Reading a nanobody's interface with ribosomal protein uL22

The starting design is a nanobody modelled against uL22, a protein of the bacterial large ribosomal subunit.

Target: MEAICRARYLKISQKKMIRFINVVRGRRLDLVLEYLDTLPHKGAKYLAKALRSAYANLVNNKGSKAKMSEVFVKDIAVNQAFSLKRVMPRARGSADIIRRRFCSLYVVVSDELNSVKG

Starting design: QVQLVESGGGLVQSGDSLRLSCTASGRILSNILVGWYRQAPGKRRELVADIYSRDRIAYADSVKGRFTISRDNTKDTVYLQMNSLKPEDTAVYYCNAADLYRGEAYWGKGTQVTVSS

Residues are numbered sequentially along each chain, without an antibody scheme. Every structure and outcome here is a model's prediction, not an experimental finding.

The binder sits across two target helices and their adjoining loops. Its CDR1 touches target Tyr35, its CDR2 covers target Leu31 and Glu34, and its Asp50 and Asn96 hold target Arg27. In CDR3, Leu100 rests among target Val23, Val24, Tyr35, Leu36 and Leu39. Each trial makes substitutions in the template, the best binder so far.

Problem: Should we worry about what p.Tyr52Asn/p.Ser53Pro/p.Tyr101Arg does to binding?

Solution: No, it is predicted to enhance it, and the variant becomes the template. In CDR2, Tyr52 lay against target Glu34 and Tyr35, whereas the small Asn52 amide hydrogen-bonds to Glu34 and the Leu31 backbone. Pro53 adds packing on target Tyr35. In CDR3, Arg101 keeps target Leu39 but gives up Pro40 and His41. The CDR2 gains may outweigh that loss, though no substitution is isolated.

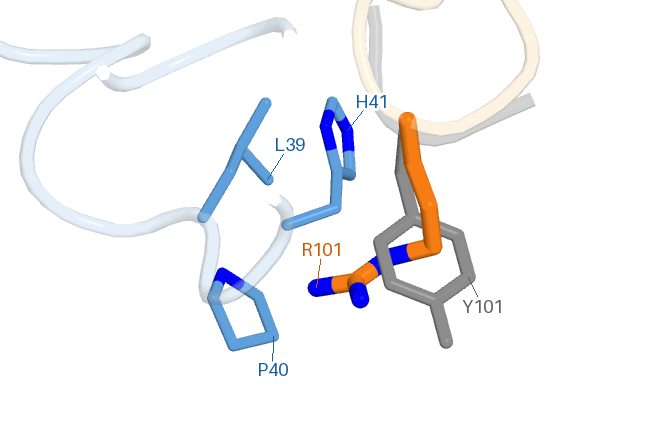
Position 101 is shown with the old tyrosine in gray, the new arginine in orange, and target Leu39, Pro40 and His41 in blue. These views use one predicted model apiece and draw its polar contacts as dashes; the description keeps to bonds found in a majority of the models.

Problem: Does p.Leu33Gln/p.Ile57Glu/p.Leu100Ile do anything to binding?

Solution: Yes, it greatly weakens predicted binding, leaving no reliable placement. CDR1's Leu33 packed against target Arg27, Leu31 and Tyr35, while Ile57 in CDR2 was peripheral. Polar glutamine may suit that surface poorly, and isoleucine, branching nearer the backbone, may misfit Leu100's hydrophobic site.

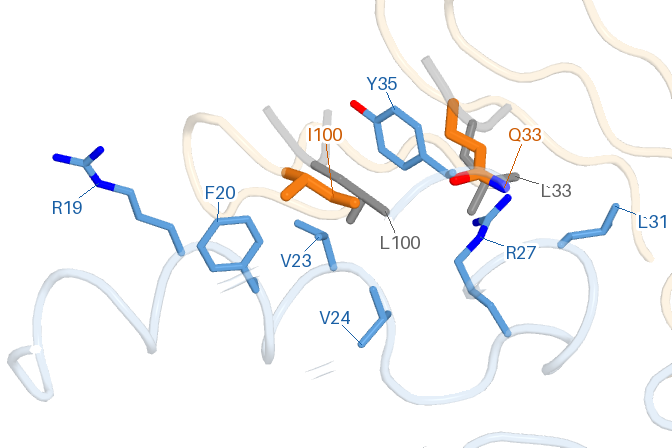
The view shows p.Leu33Gln/p.Leu100Ile near target Val23, Val24, Arg27, Leu31 and Tyr35.

Problem: Does p.Leu33Ser/p.Asn52Glu impair binding?

Solution: Yes, severely in the prediction, and the binder finds no convincing position. Serine offers little of Leu33's nonpolar bulk. Glutamate cannot donate Asn52's hydrogen bonds and brings negative charge toward target Glu34. Either could be responsible.

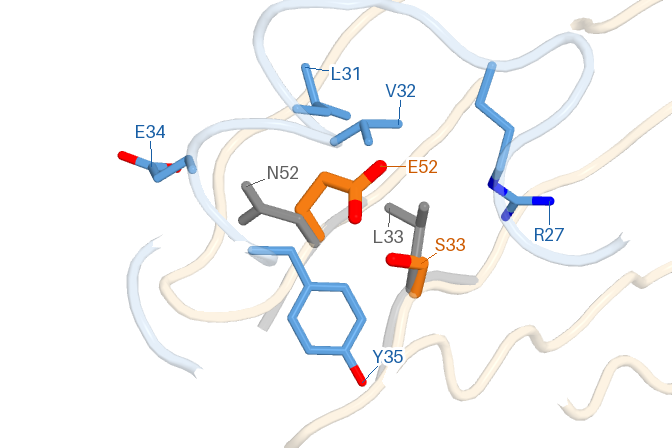
Here p.Leu33Ser/p.Asn52Glu is laid onto the template's pose beside target Arg27, Leu31, Glu34 and Tyr35.

Problem: Is p.Ile57Thr/p.Arg102Tyr an improvement or a regression?

Solution: A predicted improvement, and the new template. Before and after, position 57 only grazes target Leu31, and CDR3 position 102 only grazes target Arg19. Binder Tyr59 gains a backbone hydrogen bond to target Arg28. Removing a positive charge near Arg19 might help, but these light contacts settle little.

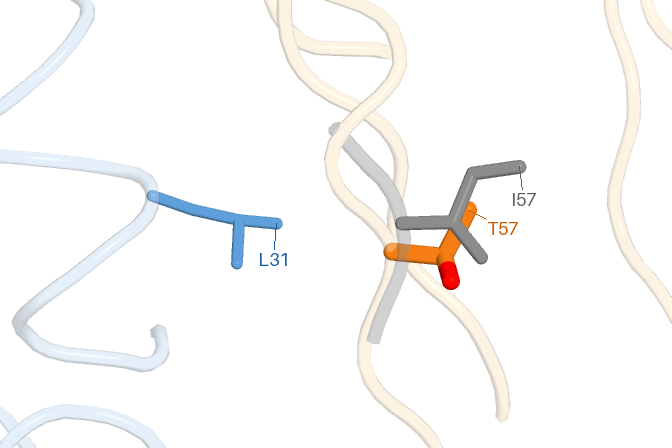
The substitution p.Ile57Thr appears beside target Leu31.

Problem: Is p.Glu104Leu a gain, a loss or neutral for binding?

Solution: Neutral in the model, so Glu104 stays. Both side chains merely brush target Val23, suggesting that this CDR3 position is too peripheral for added hydrophobicity to pay.

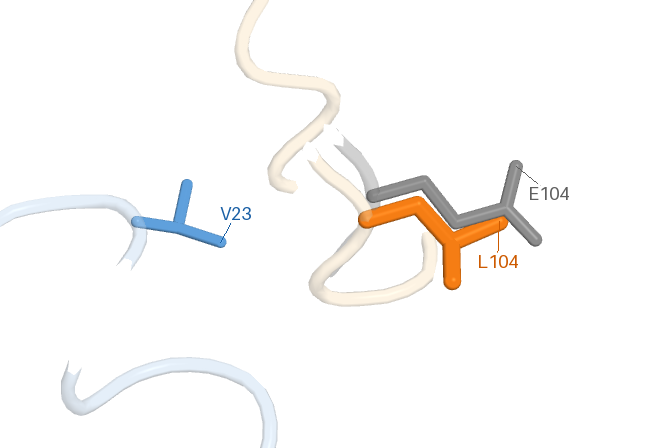
The substitution p.Glu104Leu appears beside target Val23.

Problem: What verdict would you give p.Leu33Val?

Solution: Very unfavourable: predicted binding falls sharply, with no dependable pose. Valine is still hydrophobic, but shorter and branched nearer the backbone, so it probably cannot fill the space against target Arg27, Leu31 and Tyr35. This isolates position 33, where leucine's shape seems to matter as well as its nonpolar character.

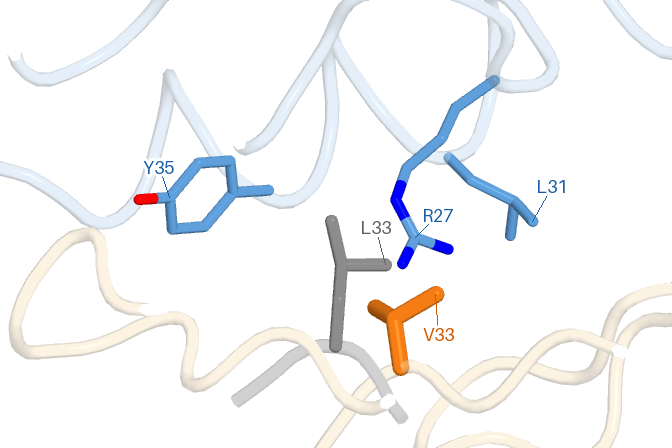
The view shows p.Leu33Val with target Arg27, Leu31 and Tyr35.

Problem: Is p.Ala58Gln/p.Asn96Trp cause for concern?

Solution: Yes, binding is predicted to worsen greatly, and the docking becomes uncertain. CDR2's Ala58 fitted against target Arg28 and Leu31, and CDR3's Asn96 hydrogen-bonded to target Arg27. Both replacements are larger and may crowd the interface, and tryptophan lacks the oxygen that accepts a bond from arginine.

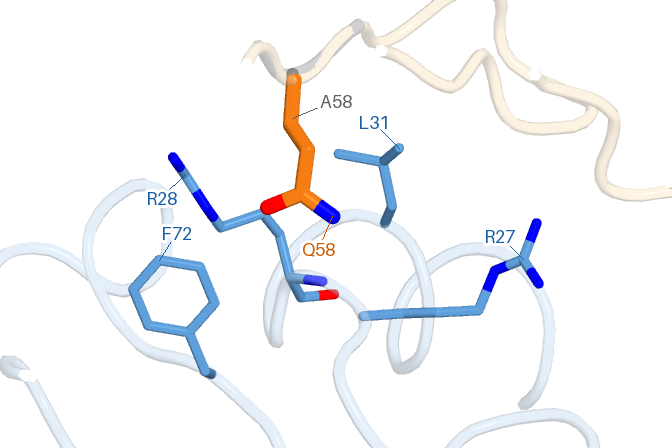
Here p.Ala58Gln is laid onto the template's pose near target Arg27, Arg28 and Leu31.

Problem: Does p.Asn52Phe/p.Arg56Ser/p.Tyr102Arg affect binding at all?

Solution: Yes, predicted binding is much weaker. Phe52 packs against target Leu31, Val32 and Tyr35 but forfeits asparagine's hydrogen bonds. In CDR2, Ser56 loses arginine's salt bridge to target Glu34, and Arg102 makes no lasting contact. The binder shifts, and its Arg54 pairs with Glu34 instead, apparently without making up the difference.

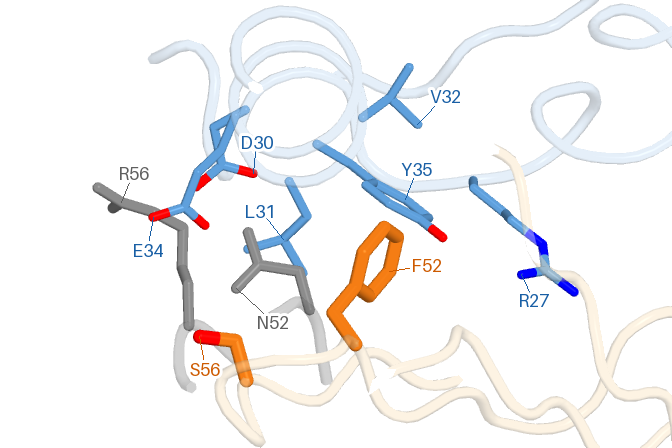
The view shows p.Asn52Phe/p.Arg56Ser near target Asp30, Leu31, Val32, Glu34 and Tyr35.

Problem: Does p.Arg101Leu harm binding?

Solution: No, predicted binding is left about the same, and Arg101 stays. Leucine keeps the contact with target Leu39, adds Pro40 and makes a backbone hydrogen bond to His41, while binder Asn31 loses its bond to target Tyr35. The positive charge here seems dispensable.

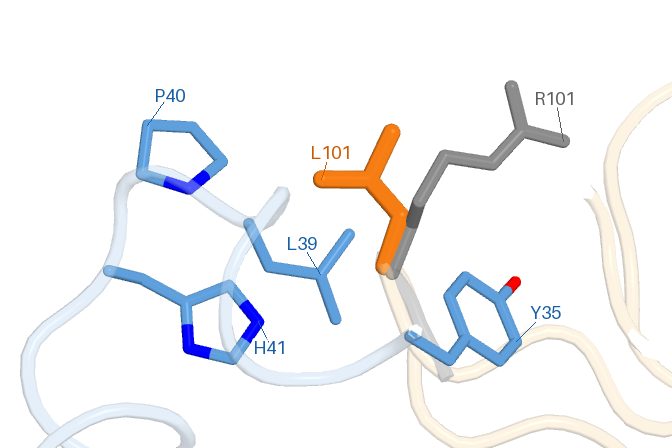
The view shows p.Arg101Leu with target Leu39, Pro40 and His41.

Problem: Does p.Asn96Asp/p.Leu100Tyr move the template forward or back?

Solution: Far back, by prediction, with no trustworthy pose. Aspartate could in principle pair with target Arg27, though it adds a negative charge near binder Asp50. Tyrosine may be too large for Leu100's place among target Val23, Val24, Tyr35 and Leu36. Their effects cannot be separated.

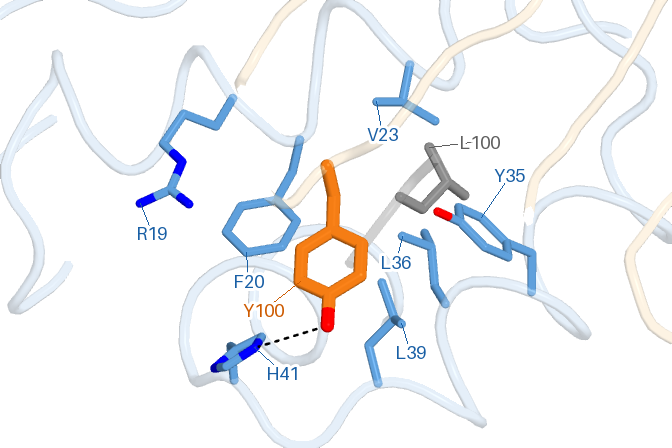
The substitution p.Leu100Tyr is shown near target Phe20, Val23, Tyr35 and Leu36.

Problem: Would you label p.Gly35Asn/p.Tyr102Asp/p.Gly103Thr a gain, a loss or neutral?

Solution: A large predicted loss, leaving the binder without a settled position. CDR1's Gly35 lightly touched target Arg27, CDR3's Gly103 skimmed target Arg19, Phe20 and Val23, and Tyr102 grazed Arg19. Such faint contacts explain little, but the glycines may provide clearance or backbone flexibility.

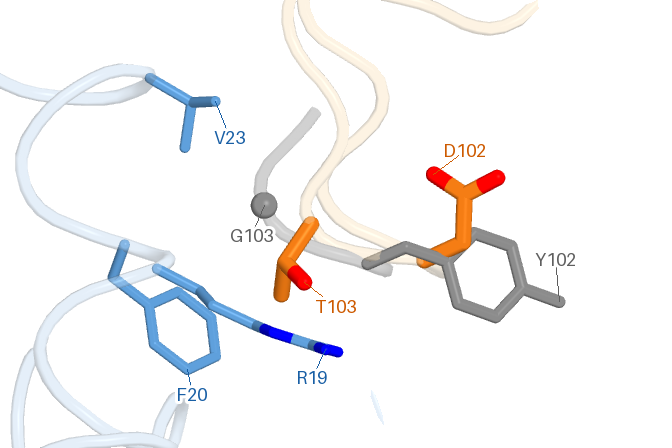
The view shows p.Tyr102Asp/p.Gly103Thr near target Arg19, Phe20 and Val23.

Problem: How would you judge p.Pro53Arg/p.Thr57Asn/p.Asp99Glu?

Solution: Very unfavourable for predicted binding, and no clear pose emerges. Pro53 lay against target Tyr35, while Thr57 and CDR3's Asp99 hardly met the target. Exchanging a compact, rigid ring for long, charged arginine is a plausible cause, though not tested alone.

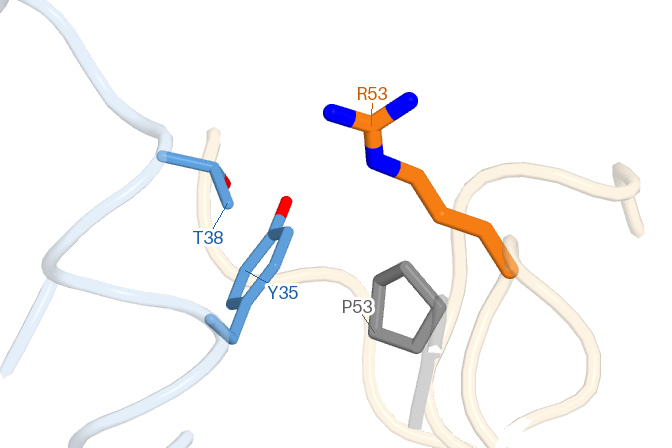
The view shows p.Pro53Arg with target Tyr35 and Thr38.

Problem: Should p.Ala98Gly worry us?

Solution: No, it should enhance binding according to the model, and it joins the template. CDR3's Ala98 packed on target Val23, whereas glycine only brushes Val23 and Tyr35. Binder Leu100 now reaches target Phe20, although Leu33 loses target Leu31 and Tyr37 loses a hydrogen bond to target Arg27. Removing the methyl group may let the loop seat Leu100 better.

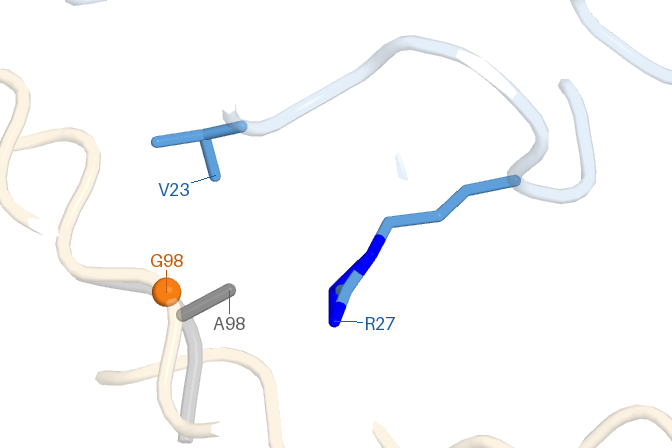
The view shows p.Ala98Gly with target Val23 and Arg27.

Problem: Does p.Gly35Ala/p.Gly98Met/p.Gly103Tyr make any difference to binding?

Solution: Yes, it weakens predicted binding drastically, and the model cannot place the binder with confidence. All three glycines lay close to the target, near Arg27 or Val23. Added side chains may clash or restrict the backbone, though the culprit is unknown.

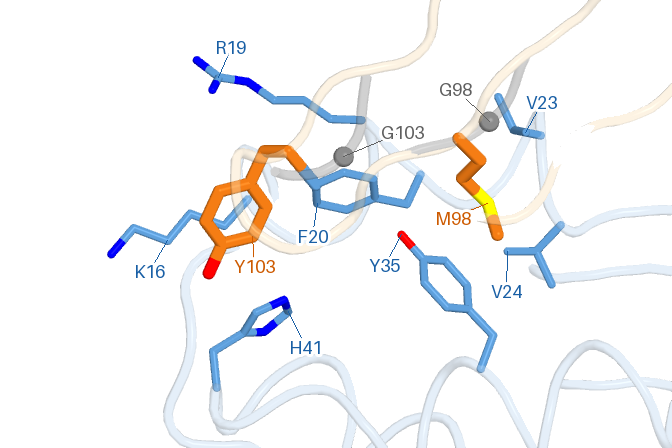
The view shows p.Gly98Met/p.Gly103Tyr near target Arg19, Phe20, Val23 and Tyr35.

Problem: Does p.Ile28Thr/p.Ile32Phe/p.Ala105Asn impair binding?

Solution: No, predicted binding is essentially intact, and the template is unchanged. In CDR1, position 28 stays clear of the target and position 32 still just touches target Tyr35. CDR3's Asn105 meets target Val23 more closely than alanine did, and binder Asp99 gains a hydrogen bond to Tyr35. Extra contacts need not bring an advantage.

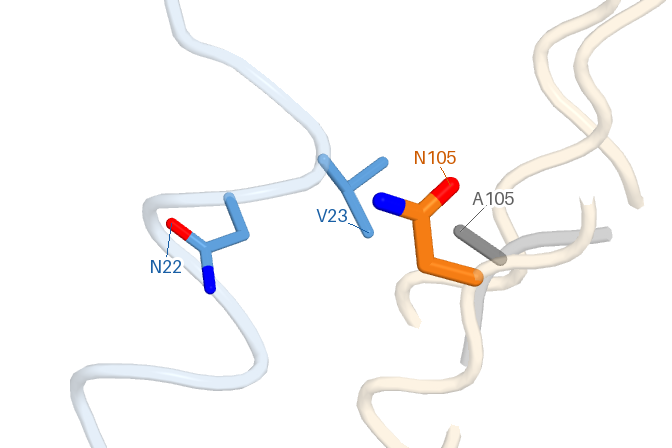
The view shows p.Ala105Asn with target Asn22 and Val23.

Problem: Is p.Asn52Phe/p.Arg101Tyr/p.Tyr102Ser better or worse than the template?

Solution: Worse in predicted binding. Tyr101 gains packing on target Leu39, Pro40 and His41, and Ser102 keeps a backbone bond to target Arg19. Phe52 again trades hydrogen bonds for packing, and binder Arg56 ends up near the like-charged target Arg28. Both Phe52 variants fare poorly, which suggests, without proving, a preference for asparagine.

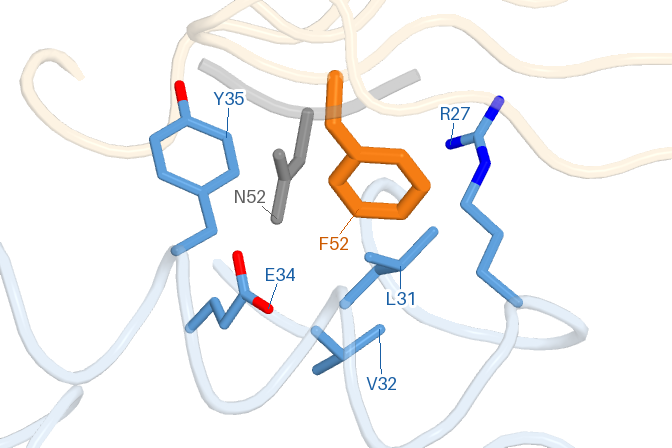
The view shows p.Asn52Phe with target Arg27, Leu31, Val32, Glu34 and Tyr35.

Problem: Does p.Asp55Gly count as a gain, a loss or neutral?

Solution: Neutral by prediction, so Asp55 stays. Neither residue at this CDR2 position engages the target steadily, and binder Ala58 loses its packing on target Leu31 at no evident cost.

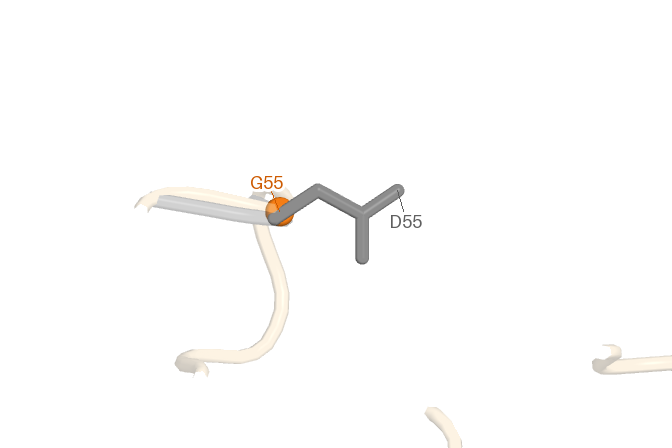
The substitution p.Asp55Gly is shown with no target residue close enough to draw.

Problem: What is your verdict on p.Asp50Asn?

Solution: Strongly unfavourable: predicted binding drops and no credible pose remains. CDR2's Asp50 formed a salt bridge with target Arg27 and packed on Leu31. Asparagine has nearly the same shape but no charge, so the charge pairing is probably essential.

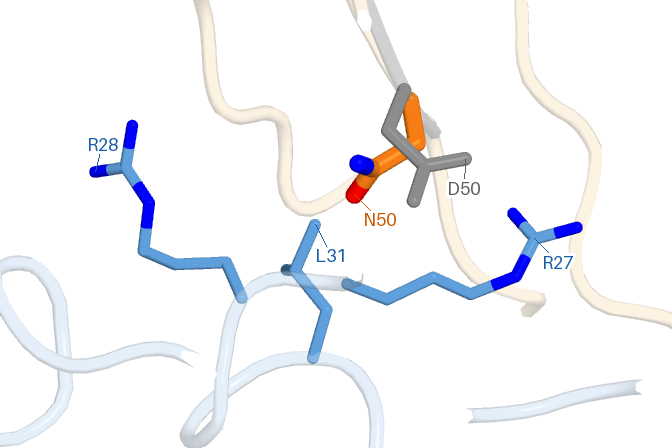
The view shows p.Asp50Asn with target Arg27, Arg28 and Leu31.

The best design is the template carrying p.Tyr52Asn/p.Ser53Pro/p.Ile57Thr/p.Ala98Gly/p.Tyr101Arg/p.Arg102Tyr. It is predicted to bind far better than the start, with a confidently modelled interface.

Final design: QVQLVESGGGLVQSGDSLRLSCTASGRILSNILVGWYRQAPGKRRELVADINPRDRTAYADSVKGRFTISRDNTKDTVYLQMNSLKPEDTAVYYCNAGDLRYGEAYWGKGTQVTVSS

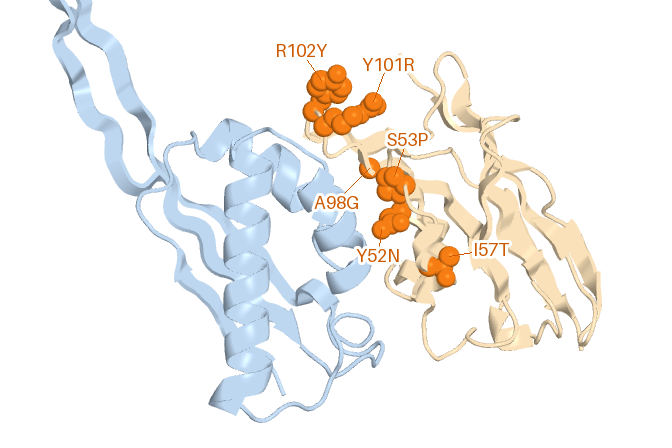
The final complex shows the target in pale blue, the binder in pale orange, and side chains differing from the start as orange spheres.

What does this target want? The predictions most clearly favor binder Asp50, negatively charged against target Arg27, and Leu33, fitted against Arg27 and Tyr35. They also favor Gly98, apparently helping Leu100 sit among target Phe20, Val23, Val24, Tyr35 and Leu36.

On evidence from combined substitutions, they favor keeping that leucine, along with hydrogen-bonding Asn52 at target Leu31 and Glu34, compact Pro53 on Tyr35, positive Arg56 by Asp30 and Glu34, and Asn96 at Arg27. Binder positions 28, 32, 55, 101, 104 and 105 appear more forgiving. The predictions argue against neutralizing Asp50 or reshaping Leu33 and, more tentatively, against adding bulk at binder positions 35, 52, 58, 96, 98, 100 and 103.